# Interface edits to a nanobody modelled against a protein adenylyltransferase

The nanobody covers a mixed surface on a protein adenylyltransferase, where exposed hydrophobic side chains from helices and loops surround short strands carrying acidic residues. All structures and outcomes here come from computation, and none has been tested by experiment.

Target sequence: MKTLSEIHSILSTYKEELRKRYKVKDIGIFGSYVRGEEEEKSDLDILVDFEKDAEIGLLEFVNMENYLSDLLGIKVDLVEKPVLKPRIGRNILKEVIYL

Starting nanobody: QVQLQESGGGLVQPGGSLRLSCSASGSIYFIPYMGWYRQALGKQRELVANIASNGYARYIDSVKGRFTISRDNAKNMVYLQMNSLKPEDTAVYFCNAKVLLEGRGPGLYDYWGQGTQVTVSS

The predicted pose of the binder on its target:
Amino acid sequence: MKTLSEIHSILSTYKEELRKRYKVKDIGIFGSYVRGEEEEKSDLDILVDFEKDAEIGLLEFVNMENYLSDLLGIKVDLVEKPVLKPRIGRNILKEVIYL
Amino acid sequence: QVQLQESGGGLVQPGGSLRLSCSASGSIYFIPYMGWYRQALGKQRELVANIASNGYARYIDSVKGRFTISRDNAKNMVYLQMNSLKPEDTAVYFCNAKVLLEGRGPGLYDYWGQGTQVTVSS
Repeated sequence: MKTLSEIHSILSTYKEELRKRYKVKDIGIFGSYVRGEEEEKSDLDILVDFEKDAEIGLLEFVNMENYLSDLLGIKVDLVEKPVLKPRIGRNILKEVIYL
Repeated sequence: QVQLQESGGGLVQPGGSLRLSCSASGSIYFIPYMGWYRQALGKQRELVANIASNGYARYIDSVKGRFTISRDNAKNMVYLQMNSLKPEDTAVYFCNAKVLLEGRGPGLYDYWGQGTQVTVSS
């Protein structure tokens, strides 16, 4: 099972590719891995914000999730930052670790 | 925990319409995404449409213009209006929700319904 530090390192290495290929502006890790509560089957929760002019379709969104899952060997759940209500987003933003 | 319940499937002729509904109940704090997947006999389950809590909807190309996804955030319901149905739309349709649970820190859990059969045949 990969540690938070290993996940962070891998994602940081691929950050520029994510920006170029998927128009990712900001990306961060939240959830059980950040809190040290992860179990062997825990999903990795990733907060993403795309560039303002990005038009990310359903296939592209799913492909990005799958790409990251394959890269890390962990099931990745993407959440777009604008999808979160202000109060809910605040709680995630308090713990999120940006790359 | 969380339960998802689909309804609205059935047998319909080509060109017909059906409306699928799905309710989510249980220890729900927030549902960022709800969606519909389908699985035809002998095929892998495929994502058909999803809709974010802010109303942003996405579709696979083969259903654009024919299917409309919508949700009612107050009731934790998602709907799929399927018009101009074709035989290739025949599948079991599954509701999905990505959920933040009450009493837990941030983190997403996937929940699935049992599925509802849609059959389009002459």

Numbering runs sequentially along each chain, rather than by an antibody scheme. Each candidate is made from the parent sequence, the best design so far, and compared with it. Edited positions always belong to the binder.

## Candidate 1: F to P at position 30

Binder F30, in CDR1, rests against target L84, K85 and I88. Changing it to proline is predicted to impair binding severely, and no reliable pose emerges. Proline offers less hydrophobic surface and restricts the backbone, either of which could unsettle the loop.

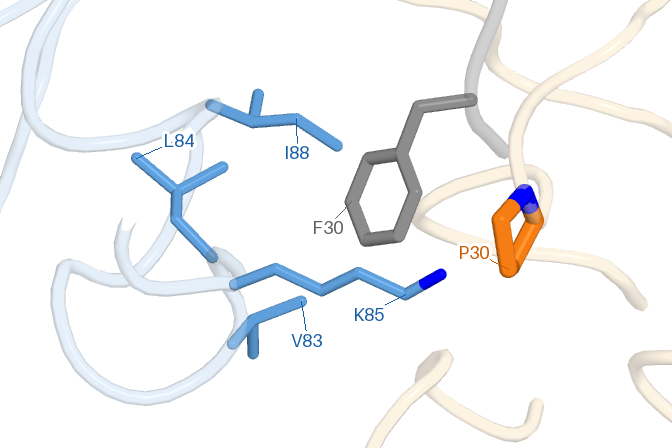
F to P at position 30, overlaid on the parent pose near target V83, L84, K85 and I88, with the old side chain gray, the new one orange and target residues blue. Here and below, any dashes link polar atoms that lie close in one sampled model; some don't hold up in repeat predictions, and the text doesn't count them.

## Candidate 2: F to L at position 30

Leucine replaces the same ring on target L84, K85 and I88. The calculation disfavors this edit. L30 keeps I88 and reaches target R87 but leaves L84 and K85, suggesting that hydrophobicity alone is insufficient and placement matters.

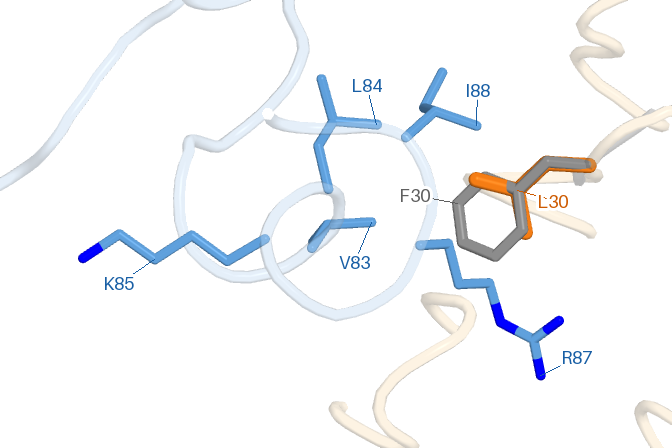
F to L at position 30, with target V83, L84, K85, R87 and I88.

## Candidate 3: Y to S at position 29, Y to R at position 33, G to N at position 107

In CDR1, Y29 lies against target I88, while Y33 contacts target V83 and hydrogen bonds to both the side chain and backbone of E80. G107, in CDR3, only grazes target F30, G31 and D45. With all three edited, predicted binding is far weaker, and the binder cannot be placed with confidence. Losing the bonds of Y33 is a plausible cause, but no edit is isolated.

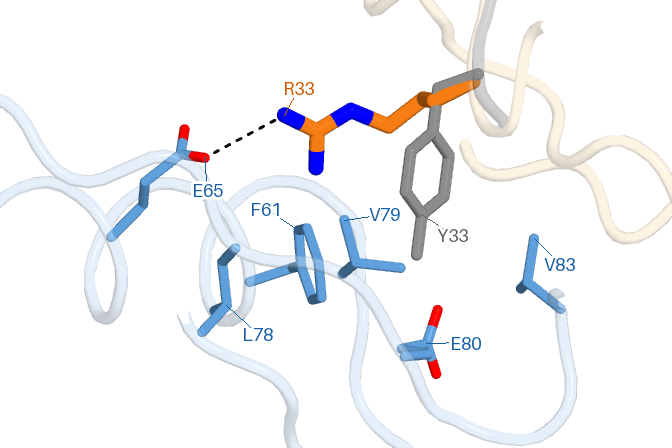
Y to R at position 33, with target F61, E65, L78, V79, E80 and V83.

## Candidate 4: Y to F at position 29, Y to R at position 33, G to S at position 107

The same sites change again: Y29 on target I88, Y33 on E80 and V83, and G107 near F30, G31 and D45. This combination is inferior by the score.

F29 still contacts I88. R33 leaves E80 and V83 to lie against target F61 and form a salt bridge with E65. S107 hydrogen bonds to target R35 and the S32 backbone, and binder K98 gains packing against target D77. These gains may not repay the loss at E80, although the edits cannot be separated.

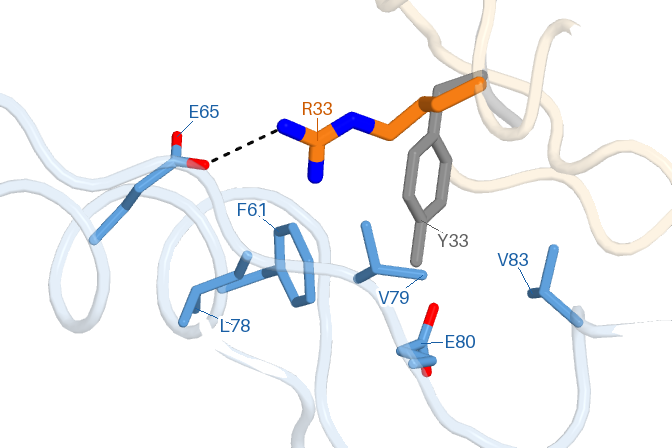
Y to R at position 33, with target F61, E65, L78, V79, E80 and V83.

## Candidate 5: F to Y at position 30

This edit adds a hydroxyl to the ring that contacts target L84, K85 and I88. Predicted binding is essentially unchanged, and the parent sequence stays. Y30 preserves the packing and hydrogen bonds to the target V83 backbone, a gain perhaps offset by the cost of stripping water from the hydroxyl.

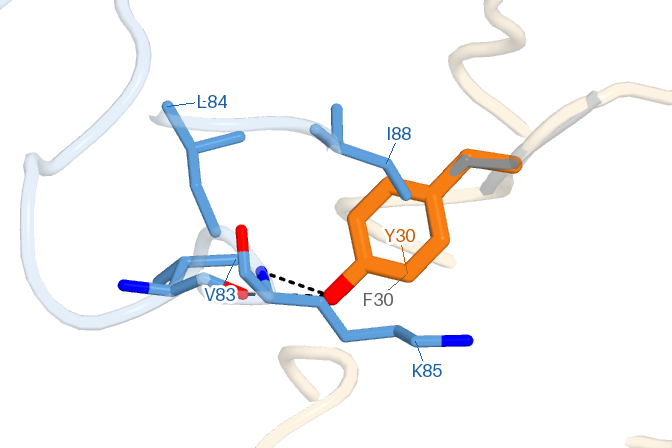
F to Y at position 30, with target V83, L84, K85 and I88.

## Candidate 6: L to F at position 108

L108, in CDR3, lies on target D77 and V79, and its backbone hydrogen bonds to D45. Phenylalanine here is predicted to destabilize the complex. It keeps the backbone bond and V79 but trades D77 for target F30. Binder K98 also moves away from the like charge of target K75, without rescuing the result. The rigid ring may fit this site less well than leucine.

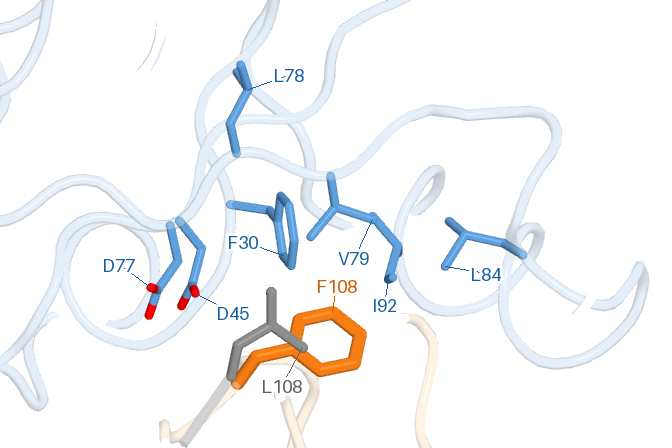
L to F at position 108, with target F30, D45, D77, L78, V79, L84 and I92.

## Candidate 7: F to Y at position 30, Y to I at position 59, L to G at position 108

In the parent sequence, binder F30 contacts target L84, K85 and I88, Y59 in CDR2 just brushes L58, and L108 touches D45, D77 and V79. Together the edits are predicted to impair binding.

Y30 hydrogen bonds to the target V83 and K85 backbones, I59 remains peripheral, and binder Y33 gains target F61. G108 retains only the backbone bond to D45, while binder P106 loses target I92 and E95. Since Y30 alone is neutral, reduced CDR3 packing is a likely, though unisolated, explanation.

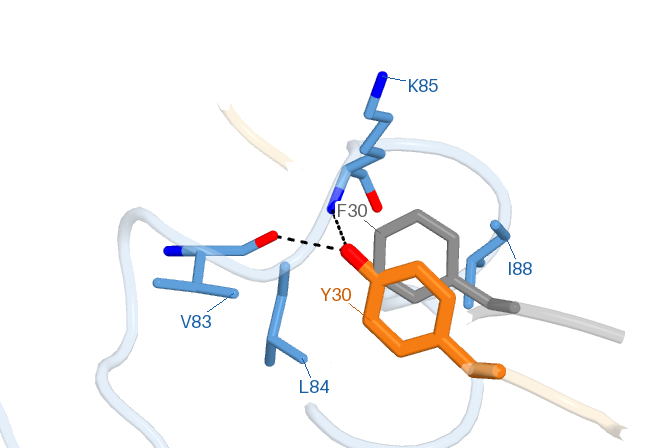
F to Y at position 30, with target V83, L84, K85 and I88.

## Candidate 8: Y to E at position 29, S to F at position 53, G to S at position 107

Y29 leans on target I88, S53 in CDR2 hydrogen bonds to the V83 backbone, and G107 sits loosely beside target F30, G31 and D45. The calculation favors the combined edits, and all three enter the parent sequence.

E29 makes only slight contact with target K85 and I88. F53 gives up the hydrogen bond to rest against K85, whose long carbon chain can support a ring. S107 adds hydrogen bonds to target R35 and the S32 backbone. Any of these may contribute, and S107 also appears in the disfavored candidate 4.

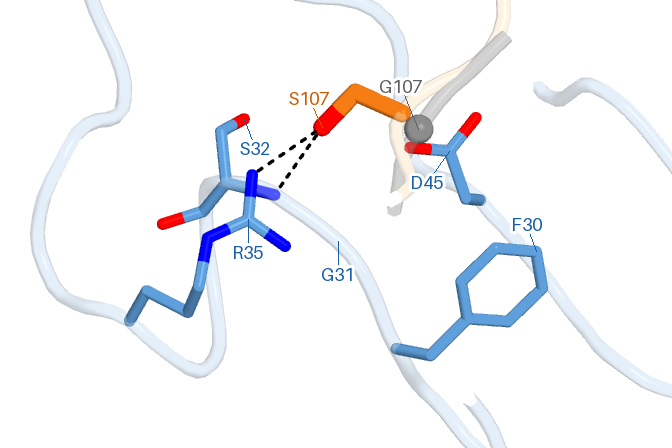
G to S at position 107, with target F30, G31, S32, R35 and D45.

## Candidate 9: Y to L at position 33

In the new parent sequence, Y33 nestles among target F61, V79 and V83 and hydrogen bonds to the E80 side chain and backbone. Leucine is predicted to destabilize the complex greatly, leaving no dependable pose. It lacks both ring and hydroxyl, so this site probably needs tyrosine's combination of packing and hydrogen bonding.

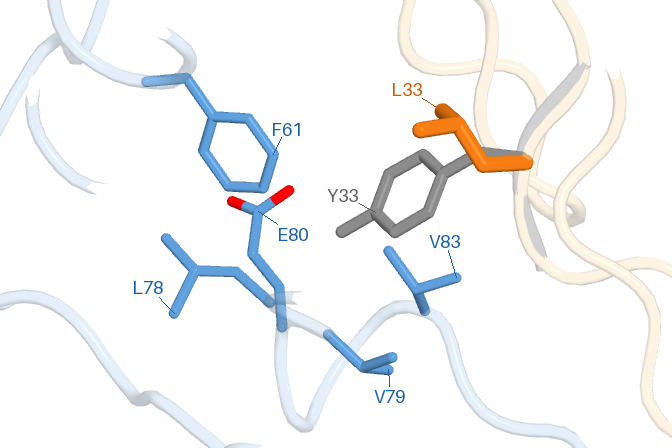
Y to L at position 33, overlaid on the parent pose near target F61, L78, V79, E80 and V83.

## Candidate 10: E to Y at position 29

E29, in glancing contact with target K85 and I88, reverts to tyrosine. Predicted binding is weaker. Y29 regains I88, but binder N54 loses target V83. Glutamate is thus preferred in this background, possibly because its charge suits the nearby lysine or it lets the loops settle differently.

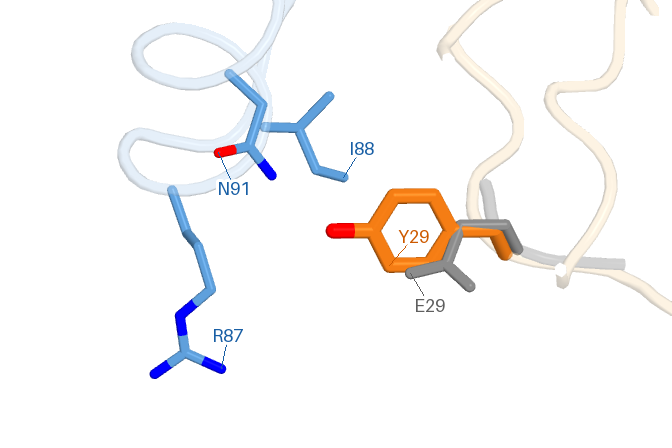
E to Y at position 29, with target R87, I88 and N91.

## Candidate 11: F to P at position 30

Proline again replaces the ring on target L84, K85 and I88, now in the updated parent sequence. The candidate is far inferior by the score.

P30 touches only I88. CDR3 contacts also shift: binder L100 meets target I92, binder E102 hydrogen bonds to target N91, and binder R104 reaches target E37, while S107 loses its bond to target S32. The scattered gains apparently cannot replace the original packing.

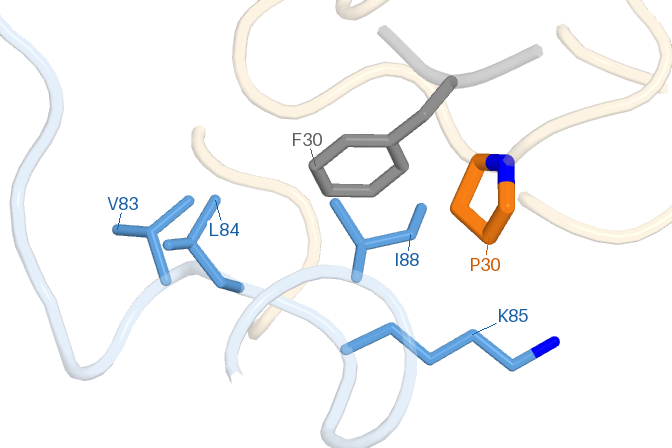
F to P at position 30, with target V83, L84, K85 and I88.

## Candidate 12: L to R at position 108

This edit puts a positive charge in place of the leucine that touches target D45, D77 and V79. It is disfavored by the calculation.

R108 forms salt bridges with target E65 and D77 and hydrogen bonds to the L78 backbone. However, it approaches the positive K75 and gives up D45 and V79. Binder K98 loses its own salt bridge to E65, and Y33 loses V79. Arginine seems to displace existing interactions as it makes new ones.

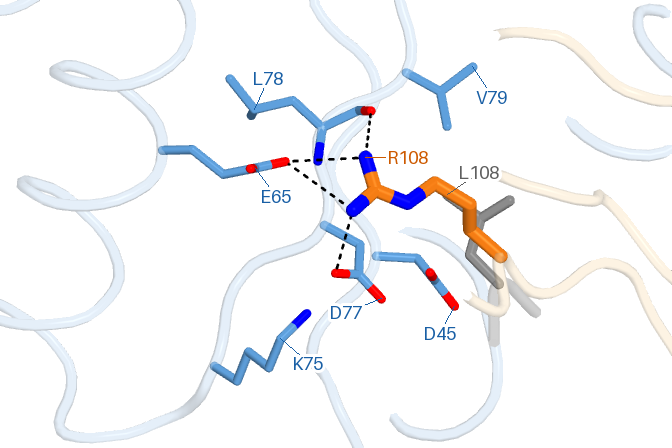
L to R at position 108, with target D45, E65, K75, D77, L78 and V79.

## Candidate 13: Y to W at position 33, R to Y at position 58, L to P at position 100

Y33 bonds to target E80 amid F61, V79 and V83. R58, in CDR2, forms a salt bridge with E80, hydrogen bonds to the target I56 backbone and lies along G57 and L58. L100, in CDR3, hardly reaches I88. With these edits predicted binding is much weaker, and no credible pose results. Removing both partners of E80 could explain this, although proline may also distort CDR3.

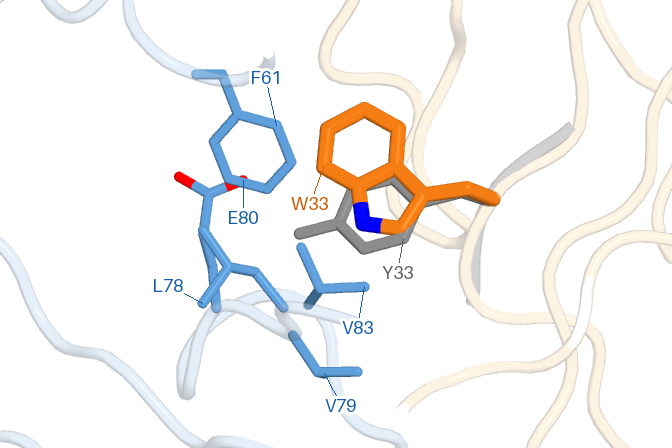
Y to W at position 33, overlaid on the parent pose near target F61, L78, V79, E80 and V83.

## Candidate 14: D to N at position 110

D110, in CDR3, forms a salt bridge with target K75 but sits near the like charges of D43 and D77. Asparagine is predicted to improve binding and is carried forward.

N110 hydrogen bonds to D77. Binder K98 moves away from K75 and bonds to the target L78 backbone, while L108 gains packing on target F30 and D45. Relieving repulsion with a neutral side chain of similar size appears to be worth more than the lost salt bridge.

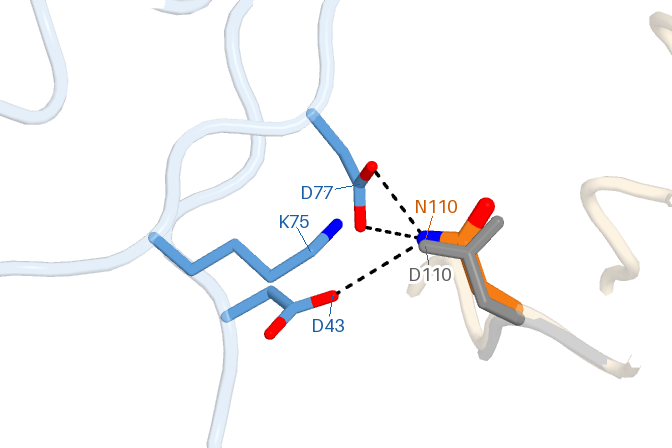
D to N at position 110, with target D43, K75 and D77.

## Candidate 15: N to V at position 50

N50, in CDR2, rests against target L58. With valine, the calculation finds little difference, so asparagine is retained. V50 makes the same contact, suggesting that modest packing suffices whether or not the side chain is polar.

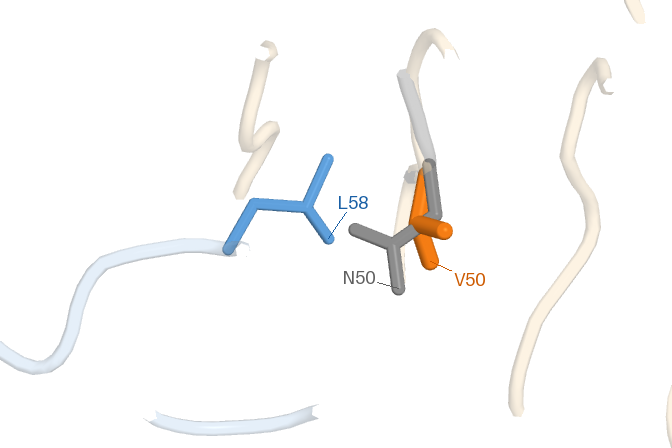
N to V at position 50, with target L58.

## Candidate 16: N to V at position 54

N54, also in CDR2, contacts target V83. Here valine is predicted to impair binding. It still touches V83, so the contacts do not explain the result.

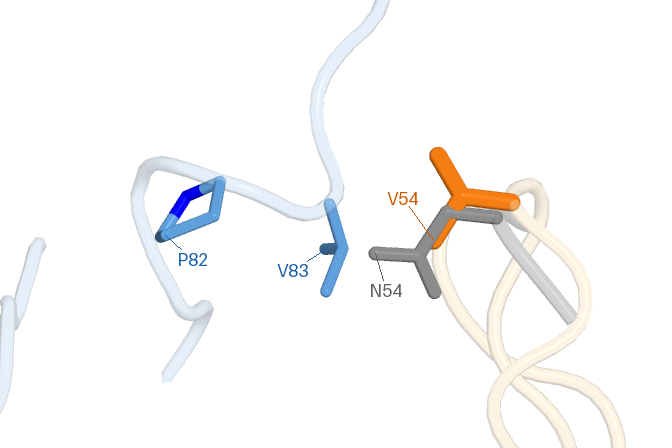
N to V at position 54, with target P82 and V83.

## Candidate 17: F to T at position 30

A small polar side chain replaces the ring on target L84, K85 and I88. Predicted binding is about the same, and the edit is not kept. T30 contacts only K85, but binder P32 now meets L84, which may compensate. An aromatic residue is apparently not essential here.

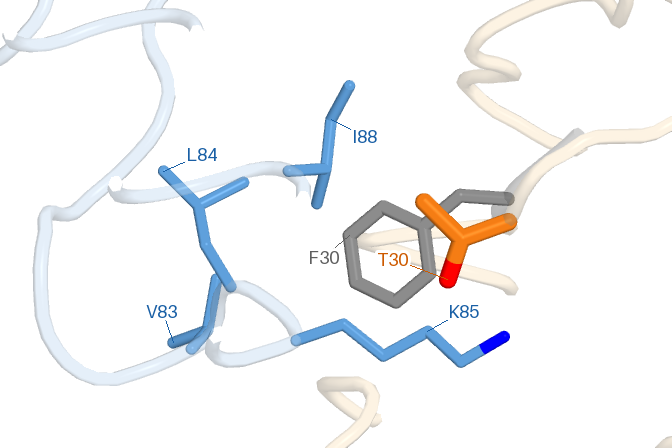
F to T at position 30, with target V83, L84, K85 and I88.

## Candidate 18: F to M at position 30

Methionine takes the place of binder F30 against target L84, K85 and I88. The edit is predicted to stabilize the complex and joins the parent sequence.

M30 preserves all these contacts. In addition, the binder E29 backbone hydrogen bonds to K85, binder L100 settles on I88, and binder K98 packs against target D77. A flexible, unbranched side chain may cover the patch while letting its neighbors move closer.

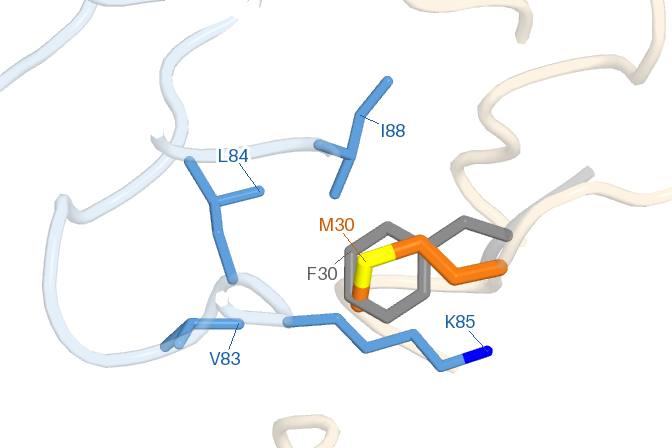
F to M at position 30, with target V83, L84, K85 and I88.

## The resulting design

Candidate 18 is the best overall, carrying E29, M30, F53, S107 and N110. Its interface is modelled with confidence, and its predicted binding is far stronger than that of the starting nanobody.

Final sequence: QVQLQESGGGLVQPGGSLRLSCSASGSIEMIPYMGWYRQALGKQRELVANIAFNGYARYIDSVKGRFTISRDNAKNMVYLQMNSLKPEDTAVYFCNAKVLLEGRGPSLYNYWGQGTQVTVSS

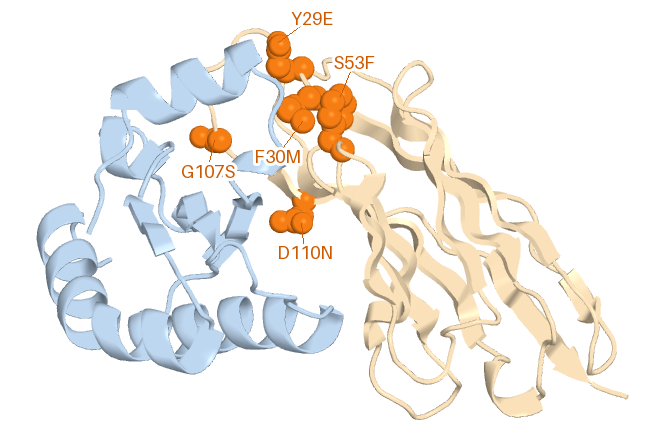
The final complex, with the target pale blue, the binder pale orange and side chains that differ from the start as orange spheres.

## What the predictions favor on this target

Around target E80, the predictions favor tyrosine at binder position 33, which combines hydrogen bonds with packing on F61, V79 and V83. Every candidate replacing it fares worse. Binder R58 supplies a salt bridge to E80, though it is never edited alone.

On target L84, K85 and I88, the flexible methionine is preferred at position 30. Phenylalanine, tyrosine and threonine are tolerated, and like methionine they keep contact with K85. Leucine and especially proline lose it and are best avoided. Nearby, glutamate is favored over tyrosine at position 29.

Along target D45, D77 and V79, the predictions favor the moderate hydrophobic bulk of leucine at position 108 over a ring or a positive charge, and a neutral hydrogen-bonding residue over aspartate at position 110. Binder K98, P106 and S107 complete the CDR3 contacts, although S107, like F53 in CDR2, is supported only as part of a group. Position 50 accepts valine, whereas position 54 does better with asparagine.

Overall, the calculations favor keeping the bonds to E80, packing the hydrophobic patches, and avoiding both negative charge beside target D43 and D77 and new salt bridges that displace existing contacts.